Reshaping an antibody against a DUF2098 protein

The starting design is an antibody Fv whose loops rest on the strands and neighbouring loops of a DUF2098 domain-containing protein from Methanococcales.

Target sequence: MIQDINGNEITIGSYVRYINTGTKGHVVDIKIDGNDTWVVLDNDLMYRPNLLEVLEEKKEEKKEELDKDELIKKLIEEGKIEVSNDIDACGT

Starting design: VH: QVQLVQSGAEVKKPGASVKVSCKASGYTFTSYDIHWVRQAPGQGLEWIGYIDPSSGNTYYNQKFKNRVTMTRDTSTSTAYMELSRLRSEDTAVYYCARDDDDLSTPGPVFDIWGQGTTLTVSS VL: DIQMTQSPSSLSASVGDRVTITCKASQSIPMFPPREANWYQQKPGKAPKLLIYATSNLASGVPSRFSGSGSGTDFTLTISPVQAEDFATYYCQQEGEDTITFGAGTKLELK

The two are predicted to dock like this:
């Protein structure tokens, strides 16, 4: 079991911070070389597990999809150009 | 409208301390790390450290770790940097900067900077 | 830790020129050189402004005459064509082992 500075498990896909610089990334590989364990992030750099902090994932993809879904839902539900604003197609 | 506004210029004597403020507006303060960077006159940029405003956790460049303290007040969306035991080499402009990790980059990216706080340390 | 060499330290150019600024990082622990660099523009008396993040991505509102490239330890900022407002100092920035490191800067001056 590979643990971060707080004792939380590190696995492939974990979102982590390297505490020394604040650098964040997702774990793409874990390498064991003799007595050494290295965590590889999506920046292709290797970090010691005890210098990483597991973070909660950001929800950027969900946020962007939700915004689009909300817009589409509004347009379908109303069947009109309504809403808060600019869907009225700039007066064309 | 996303902005960082810093406290005004400071003049200090060697051995004193300074505390610089950095007030965030136009975004969720606790969602982005705040870094501090200084620039001595005619010189380049030097990183001091960061604070995670949600937890209050900090990490400092080893050059400063015995003299710097970073704090924040989430109720006023303000980050602070205090530098103690000042010396003439500490004369610089001090910037706060936001790390915009929404840019999907692995390293810190400073997308918004405060206007800078000039510190002059002279006897 | 990582050392960065930014070159040239200064250069002169005319409006309309193509300018190339380089940043070269030394290797450091934890065993691999940095893979990405950010670029900032700074005008006298002003805070730095983000130009390029993650080596090649333009920051919001940055004109397409700015471009970034690089791999491994070698990174390049290109300005083509240079405009009057581009005369400034440019800094690369990278992650080190226990610090964030900026290049020493490249001052772009009007010829």
């Amino acid at each position: 079991m590979i643990q971060d500075i707080n004792g939380n498990e590190i696995t492939i896909g974990s979102y982590v911070r390297y505490i020394n610089t604040g650098t964040k990334g997702h774990v793409v590989d874990i390498k064991i070389d003799g007595n050494d364990t290295w965590v590889v992030l999506d920046n292709d750099l290797m970090y010691r597990p005890n210098l990483l902090e597991v973070l909660e994932e950001k929800k950027e993809e969900k946020k962007e999809e939700l915004d689009k879904d909300e817009l589409i839902k509004k347009l379908i539900e109303e069947g009109k150009i309504e809403v808060s604003n600019d869907i009225d197609a700039c007066g064309t | 409208q996303v902005q960082l506004v810093q406290s005004g210029a400071e003049v200090k004597k060697p051995g004193a301390s300074v505390k610089v403020s950095c007030k965030a507006s136009g975004y969720t303060f606790t969602s982005y790390d705040i870094h501090w960077v200084r620039q001595a006159p005619g010189q380049g940029l030097e990183w001091i450290g960061y604070i995670d405003p949600s937890s209050g956790n900090t990490y400092y460049n080893q050059k400063f770790k015995n003299r710097v303290t970073m704090t924040r007040d989430t109720s006023t969306s303000t980050a602070y940097m205090e530098l103690s035991r000042l010396r003439s080499e500490d004369t610089a402009v001090y910037y706060c900067a936001r790390d915009d990790d929404d840019l999907s980059t692995p390293g810190p990216v400073f997308d918004i900077w405060g206007q800078g706080t000039t510190l002059t340390v002279s006897s | 830790d990582i050392q960065m060499t930014q070159s040239p330290s200064s250069l002169s150019a005319s409006v309309g020129d193509r300018v190339t600024i380089t940043c070269k990082a030394s290797q450091s622990i934890p065993m691999f050189p940095p893979r990405e660099a950010n670029w900032y523009q700074q005008k006298p008396g002003k805070a730095p402004k983000l130009l390029i993040y993650a080596t090649s991505n333009l920051a919001s509102g940055v004109p397409s005459r700015f471009s970034g490239s690089g791999s491994g330890t070698d990174f390049t900022l290109t300005i083509s064509p240079v405009q009057a407002e581009d005369f400034a100092t440019y800094y690369c920035q990278q992650e080190g082992e226990d610090t964030i490191t900026f290049g020493a800067g490249t001052k772009l001056e009007l010829k």

Numbering is sequential along each chain, and residues without a heavy-chain or light-chain label belong to the target. Heavy-chain Asp33, Asp52, Asp99, Asp101 and Asp102 form salt bridges with a basic patch made of the target's Arg17, Lys24 and Lys58. Heavy-chain Tyr50 lies across Ile19 and its neighbours, while light-chain Glu95 hydrogen-bonds to Thr21, Thr23 and Tyr47.

All structures and binding effects here are computed, not measured. Each variant is built on, and compared with, the best design so far, called the baseline.

Problem: Heavy-chain Asp101 pairs with Lys24 and Lys58, heavy-chain Pro106 rests on Asn43, and light-chain Pro30 meets Met46. Does heavy-chain D101W + P106V + light-chain P30W disrupt association?

Solution: Yes, predicted association weakens. The antibody cannot be placed reliably, perhaps because salt bridges are lost as bulky rings arrive.

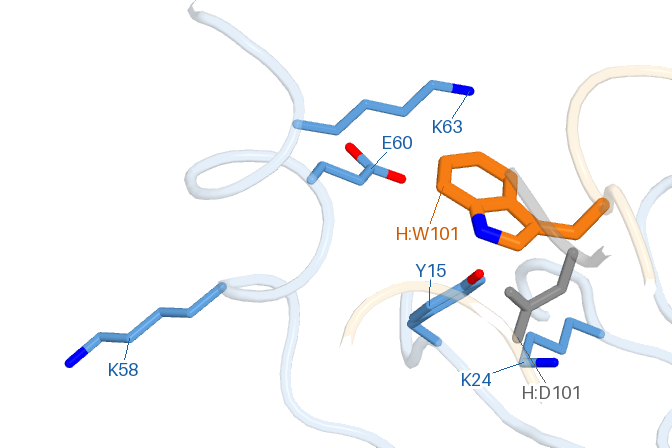
Heavy-chain D101W, old side chain gray and new orange, with target Tyr15, Lys24 and Lys58 in blue. These views use one predicted model apiece and draw its polar contacts as dashes; the text counts only contacts that most of the models share.

Problem: Heavy-chain D33E + G107R + light-chain F32M alters, respectively, salt bridges to Arg17 and Lys24, a glancing contact with Thr23, and packing against Leu45 and Met46. Should I worry about binding?

Solution: Yes, it is predicted to worsen greatly, and no dependable arrangement emerges. The longer acid may misalign the bridges, or the arginine may be repelled by the basic patch.

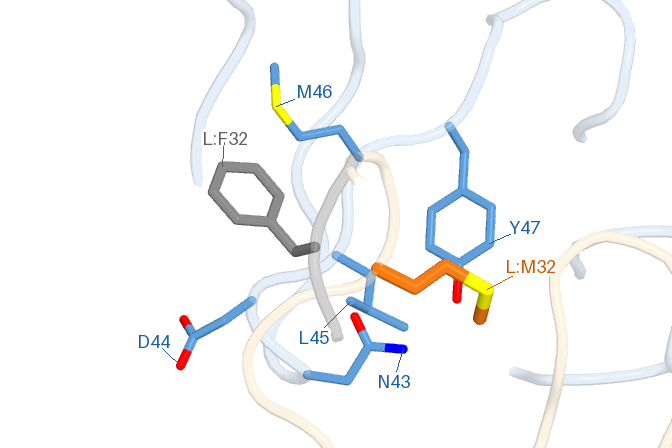
Light-chain F32M overlaid on the earlier pose, with target Leu45, Met46 and Tyr47.

Problem: Heavy-chain Tyr50 covers Arg17, Ile19, Thr21 and Gly22 and hydrogen-bonds to the Ile19 backbone, while light-chain Pro34 grazes Leu45. True or false: heavy-chain Y50E + light-chain P34L makes a weaker binder.

Solution: True, it is predicted to be far weaker, with its placement uncertain. Glutamate probably cannot replace the ring's broad packing surface, though the leucine may contribute.

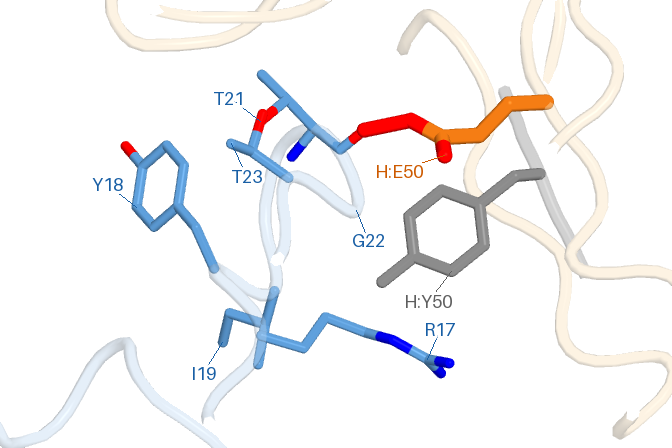
Heavy-chain Y50E with target Arg17, Ile19, Thr21 and Gly22.

Problem: Light-chain M31V + P33Y replaces a methionine lying against Trp38 and a proline skimming Leu45. Good idea or bad idea?

Solution: Neither, as modelled binding holds steady, and the baseline stays. The tyrosine packs against Met46 and the valine brushes it, but light-chain Phe32 loses its contact there, suggesting an even trade.

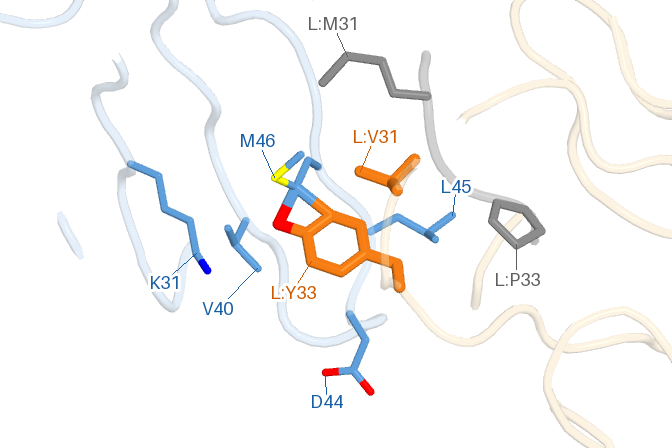
Light-chain M31V + P33Y with target Leu45 and Met46, the old binder overlaid on the new pose.

Problem: Heavy-chain P106G + G107L + light-chain P30D changes residues touching Asn43, Thr23 (faintly) and Met46, respectively. Is this variant a gain, a loss or neutral?

Solution: Neutral by prediction, so it is not kept. Heavy-chain Thr105 and Gly106 form backbone hydrogen bonds with target Lys24, possibly offset by the lost Met46 packing.

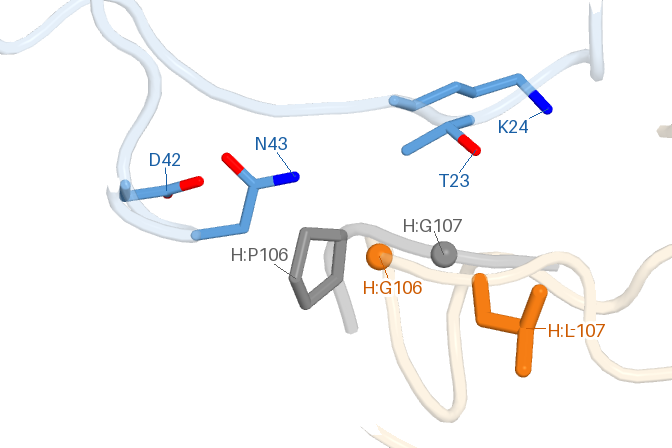
Heavy-chain P106G + G107L with target Thr23, Lys24 and Asn43.

Problem: Heavy-chain Asp102 forms a salt bridge with Lys58, and heavy-chain Pro106 sits against Asn43. Does heavy-chain D102Y + P106N disrupt association?

Solution: No, predicted association improves, and this becomes the baseline. The tyrosine packs along Lys58, the asparagine only grazes Asn43, and heavy-chain Thr105 reaches Asp42. A ring can suit lysine's long hydrocarbon stem, and removing proline may let the loop settle.

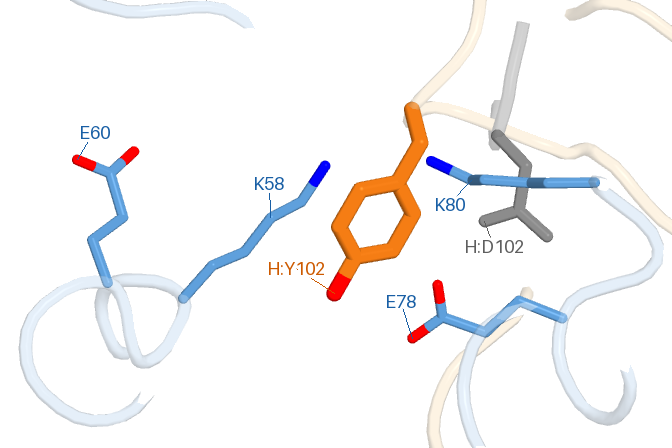
Heavy-chain D102Y with target Lys58 and Glu60.

Problem: Heavy-chain Y102D + N106P + G107Q reverses both substitutions, at Lys58 and Asn43, and replaces the glycine beside Thr23. Could it wreck binding?

Solution: Yes, computed binding falls sharply. The antibody shifts, and although the proline regains Asn43, the aspartate finds no lasting partner. Since the drop exceeds the earlier gain, the glutamine probably carries its own cost.

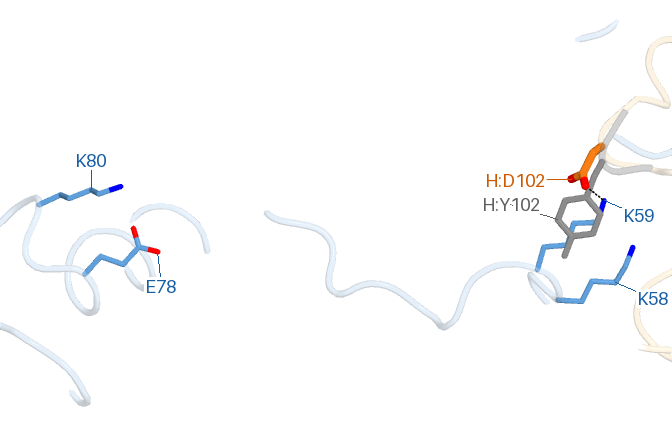
Heavy-chain Y102D with target Lys58 and Lys59.

Problem: Heavy-chain Asp99 pairs with Lys24, heavy-chain Asp100 has no stable target contact, and light-chain Thr99 brushes Asn20 and Thr21. True or false: heavy-chain D99S + D100L + light-chain T99D weakens binding.

Solution: True, and the predicted loss is large. The salt bridge disappears, the pose moves, and nearby contacts with Tyr15 and Asp42 go. The light-chain contacts persist, so the missing heavy-chain acids are plausible causes.

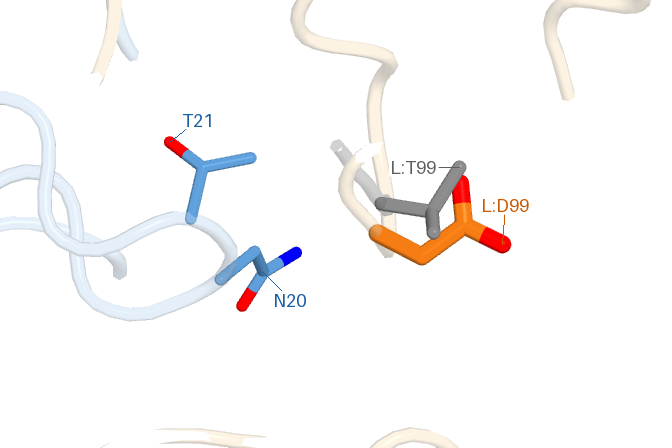
Light-chain T99D with target Asn20 and Thr21.

Problem: Heavy-chain Y50K + D52R + light-chain G96D replaces the tyrosine over Ile19, an aspartate paired with Arg17, and a glycine just reaching Thr21. Good or bad for binding?

Solution: Bad, as predicted affinity plunges and no trustworthy pose remains. Placing positive charges beside Arg17 probably turns attraction into repulsion.

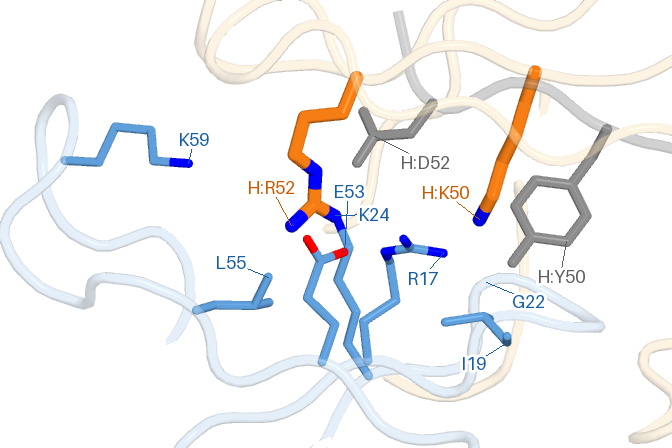
Heavy-chain Y50K + D52R with target Arg17, Ile19 and Glu53.

Problem: Heavy-chain Thr58 makes no lasting target contact, light-chain Arg35 skims Leu45, and light-chain Thr99 grazes Asn20 and Thr21. Label heavy-chain T58S + light-chain R35K + T99S as gain, loss or neutral.

Solution: A predicted gain, and all three enter the baseline. These conservative substitutions leave the contacts essentially unchanged, so the contacts do not explain it.

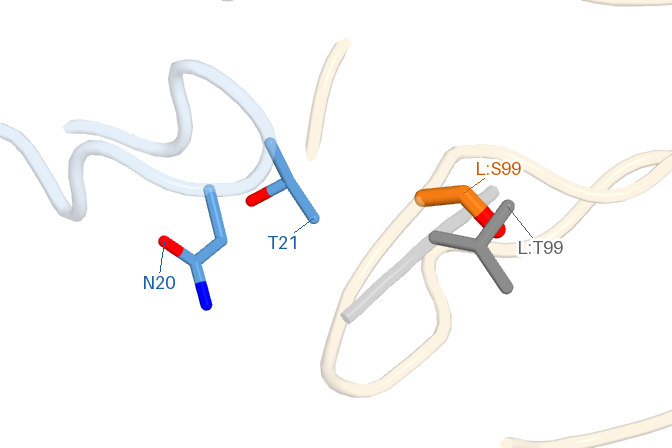
Light-chain T99S with target Asn20 and Thr21.

Problem: Heavy-chain D101S + G107A replaces the acid bridging Lys24 and Lys58 and the glycine lightly touching Thr23. Does it disrupt association?

Solution: Yes, modelled association declines. The serine still packs against Lys24 and hydrogen-bonds to Tyr15, while the alanine adds no contact. A neutral hydroxyl probably cannot make up for the lost charge pairing.

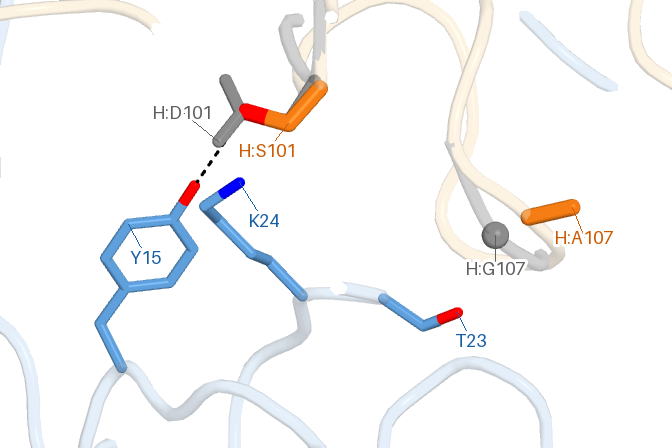
Heavy-chain D101S + G107A with target Tyr15, Thr23 and Lys24, the old binder overlaid on the new pose.

Problem: Heavy-chain Ser104 has no steady partner on the target, heavy-chain Gly107 brushes Thr23, and light-chain Ile100 rests on Thr21. Should heavy-chain S104P + G107L + light-chain I100L worry me?

Solution: No, it is expected to enhance binding and becomes the baseline. The substituted positions keep similar contacts, but heavy-chain Asn106 gains hydrogen bonds to Asp42 and the Lys24 backbone, while bonds elsewhere to Asn43 and Asn20 lapse. The benefit may come from a reshaped heavy-chain loop.

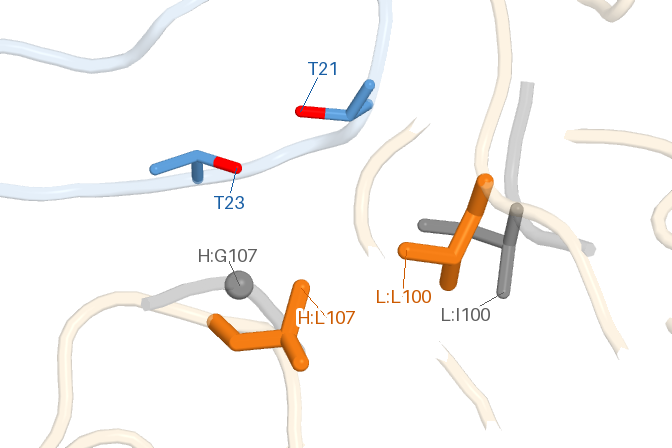
Heavy-chain G107L + light-chain I100L with target Thr21 and Thr23.

Problem: Heavy-chain Asn57 hydrogen-bonds to Glu53, and heavy-chain Leu107 skims Thr23. Heavy-chain Tyr102 lies against Lys58 and Glu61 and bonds to the Lys59 backbone. True or false: heavy-chain N57Y + Y102L + L107D makes a weaker binder.

Solution: True, much weaker by prediction. In a shifted pose, the new tyrosine meets Ile19, the leucine meets Leu66, and the aspartate grazes Thr23 and Asn43. Heavy-chain Tyr59 also releases Glu53, so the new packing seems a poor exchange for the lost hydrogen bonds.

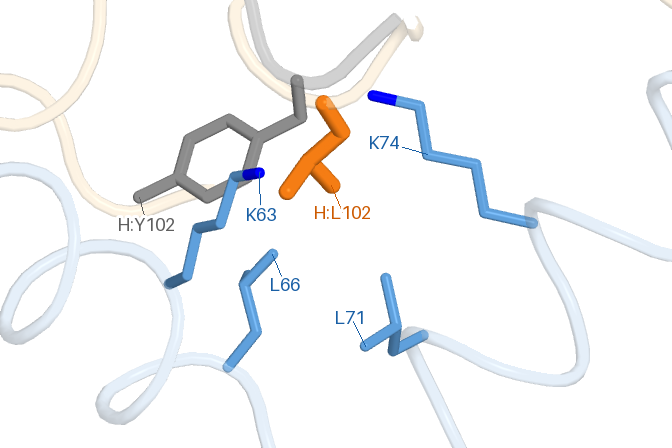
Heavy-chain Y102L with target Leu66 and Leu71, the old binder overlaid on the new pose.

Problem: Heavy-chain L107Y + light-chain M31F replaces the leucine skimming Thr23 and a methionine that now lacks a stable target contact. Good idea or bad idea?

Solution: Good idea, as predicted affinity rises, and both join the baseline. The tyrosine packs against Thr23 and hydrogen-bonds to Asn43, and the phenylalanine brushes Met46. Heavy-chain Pro108 leaves Thr23, and light-chain Glu95 loses its Tyr47 bond. A hydroxyl-tipped ring may suit this polar surface, though either substitution could be responsible.

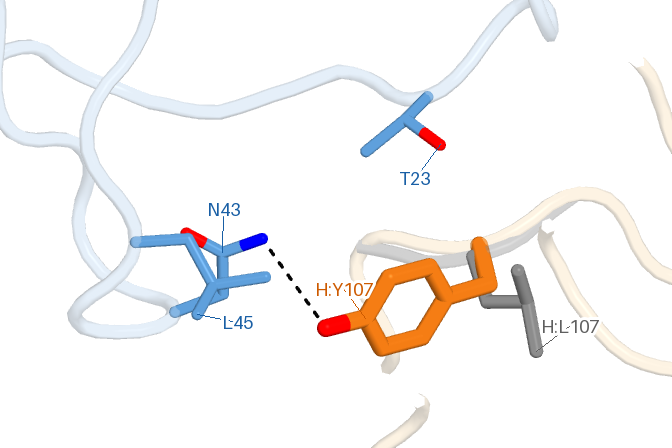
Heavy-chain L107Y with target Thr23, Asn43 and Leu45.

Problem: Heavy-chain Tyr59 rests on Ile19 and hydrogen-bonds to Glu53, while light-chain Asp98 just reaches Asn20. Is heavy-chain Y59N + light-chain D98R a gain, a loss or neutral?

Solution: A computed loss. The asparagine keeps Ile19 and adds packing and a hydrogen bond at Asn20, while the arginine merely grazes Asn20 and Thr21. Losing the Glu53 bond, or reversing a charge, may outweigh the additions.

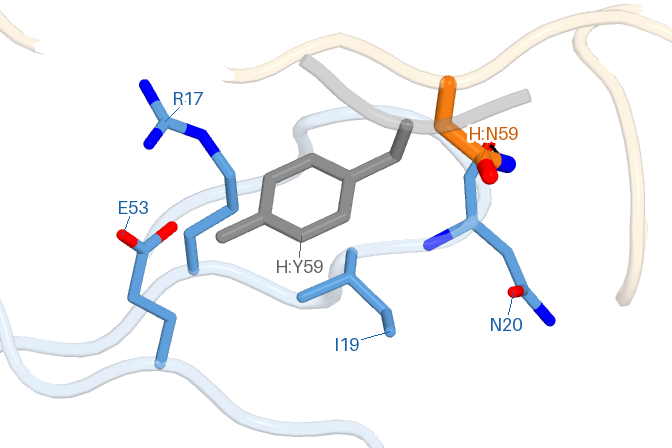
Heavy-chain Y59N with target Ile19, Asn20 and Glu53.

Problem: Heavy-chain Asn106 bonds to Asp42 and the Lys24 backbone, and heavy-chain Tyr107 engages Thr23 and Asn43. Does heavy-chain N106P + Y107L disrupt association?

Solution: Yes, association is predicted to suffer. The proline meets Leu45 and bonds through its backbone to Thr23, which the leucine only brushes. Proline has neither a backbone NH nor a polar side chain, and leucine has no hydroxyl, so the lost hydrogen-bond network is a likely cause.

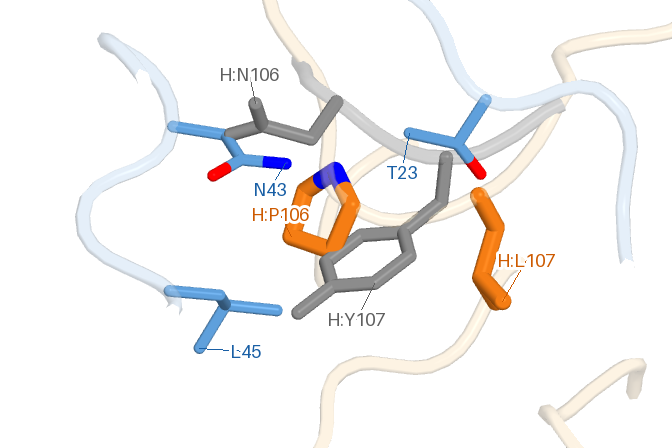
Heavy-chain N106P + Y107L with target Thr23, Asn43 and Leu45, the old binder overlaid on the new pose.

Problem: Heavy-chain Y32N + H35Q + light-chain G96S changes residues with faint contacts, the first to Glu61 and the others to Thr21. Is there cause for concern?

Solution: Yes, binding is predicted to worsen. Only the serine keeps its contact, and the antibody shifts, gaining contacts at Lys74 and Lys80 but losing some at Ile19 and Lys24. The original residues may help position the binding loops.

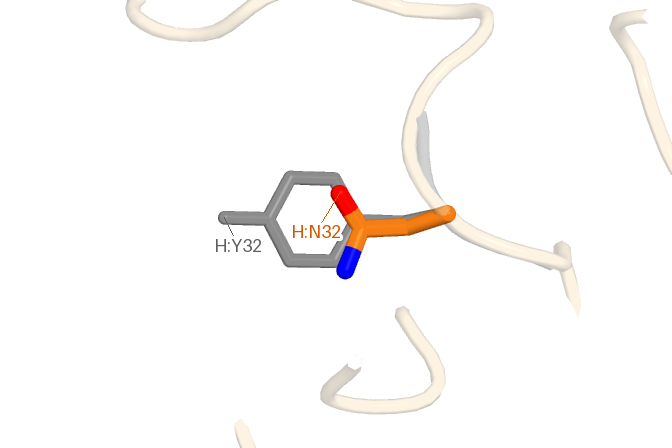
Heavy-chain Y32N, the old binder overlaid on the new pose, with no target residue close enough to draw.

Problem: Light-chain F31M + K35R + S99T restores starting residues where the baseline lightly touches Met46, Leu45, Asn20 and Thr21. True or false: it weakens binding.

Solution: True, by a wide predicted margin. Yet the methionine packs against Trp38 and Met46, and the arginine against Leu45, so the contacts do not account for the drop.

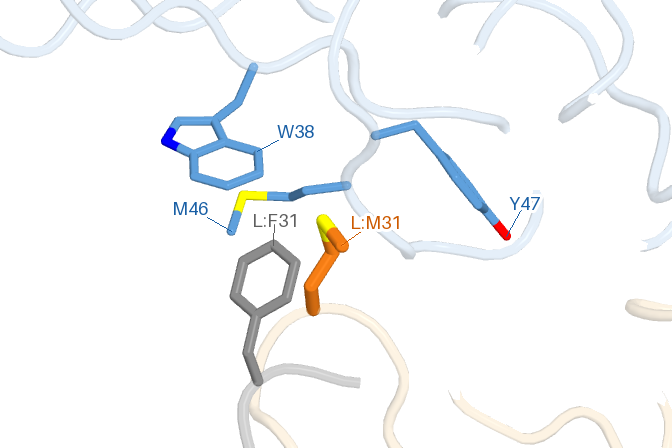
Light-chain F31M with target Trp38, Met46 and Tyr47.

The best design overall carries heavy-chain T58S + D102Y + S104P + P106N + G107Y and light-chain M31F + R35K + T99S + I100L. It is predicted to bind far better than the starting design, with a confidently modelled interface.

Final design: VH: QVQLVQSGAEVKKPGASVKVSCKASGYTFTSYDIHWVRQAPGQGLEWIGYIDPSSGNSYYNQKFKNRVTMTRDTSTSTAYMELSRLRSEDTAVYYCARDDDYLPTNYPVFDIWGQGTTLTVSS VL: DIQMTQSPSSLSASVGDRVTITCKASQSIPFFPPKEANWYQQKPGKAPKLLIYATSNLASGVPSRFSGSGSGTDFTLTISPVQAEDFATYYCQQEGEDSLTFGAGTKLELK

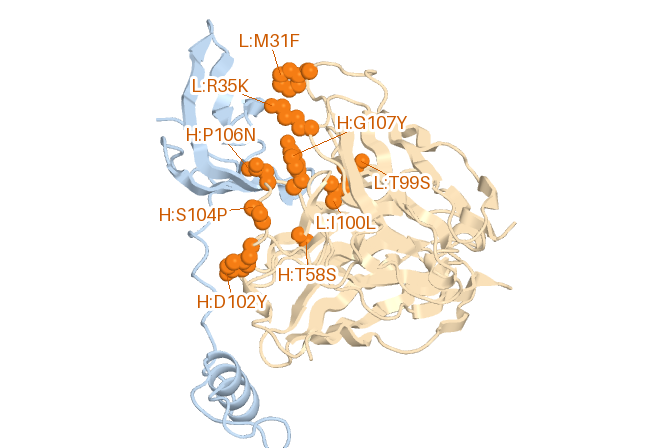
The final complex, target pale blue and antibody pale orange, with side chains that differ from the start as orange spheres.

What does this target want from a binder? Substitutions came in groups, so individual roles are inferred, but the predictions favor aspartates at heavy-chain 33, 52, 99 and 101, facing target Arg17 and Lys24. Around them they favor tyrosines that both pack and hydrogen-bond: heavy-chain 50 and 59 at target Ile19, heavy-chain 102 along Lys58, and heavy-chain 107 at Thr23 and Asn43. Asparagines suit heavy-chain 57, opposite Glu53, and heavy-chain 106, opposite Asp42 and the Lys24 backbone.

The favored design also sets light-chain Glu95 against Thr21 and Thr23, light-chain Leu100 on Thr21, and light-chain Phe32 against Tyr18 and Tyr47. Light-chain Phe31, Lys35 and Ser99 are preferred as a set, despite their faint contacts.

The predictions argue against stripping the acids around Lys24, putting positive charge beside Arg17, or giving up those tyrosines' and asparagines' hydrogen bonds, even when new packing appears in exchange.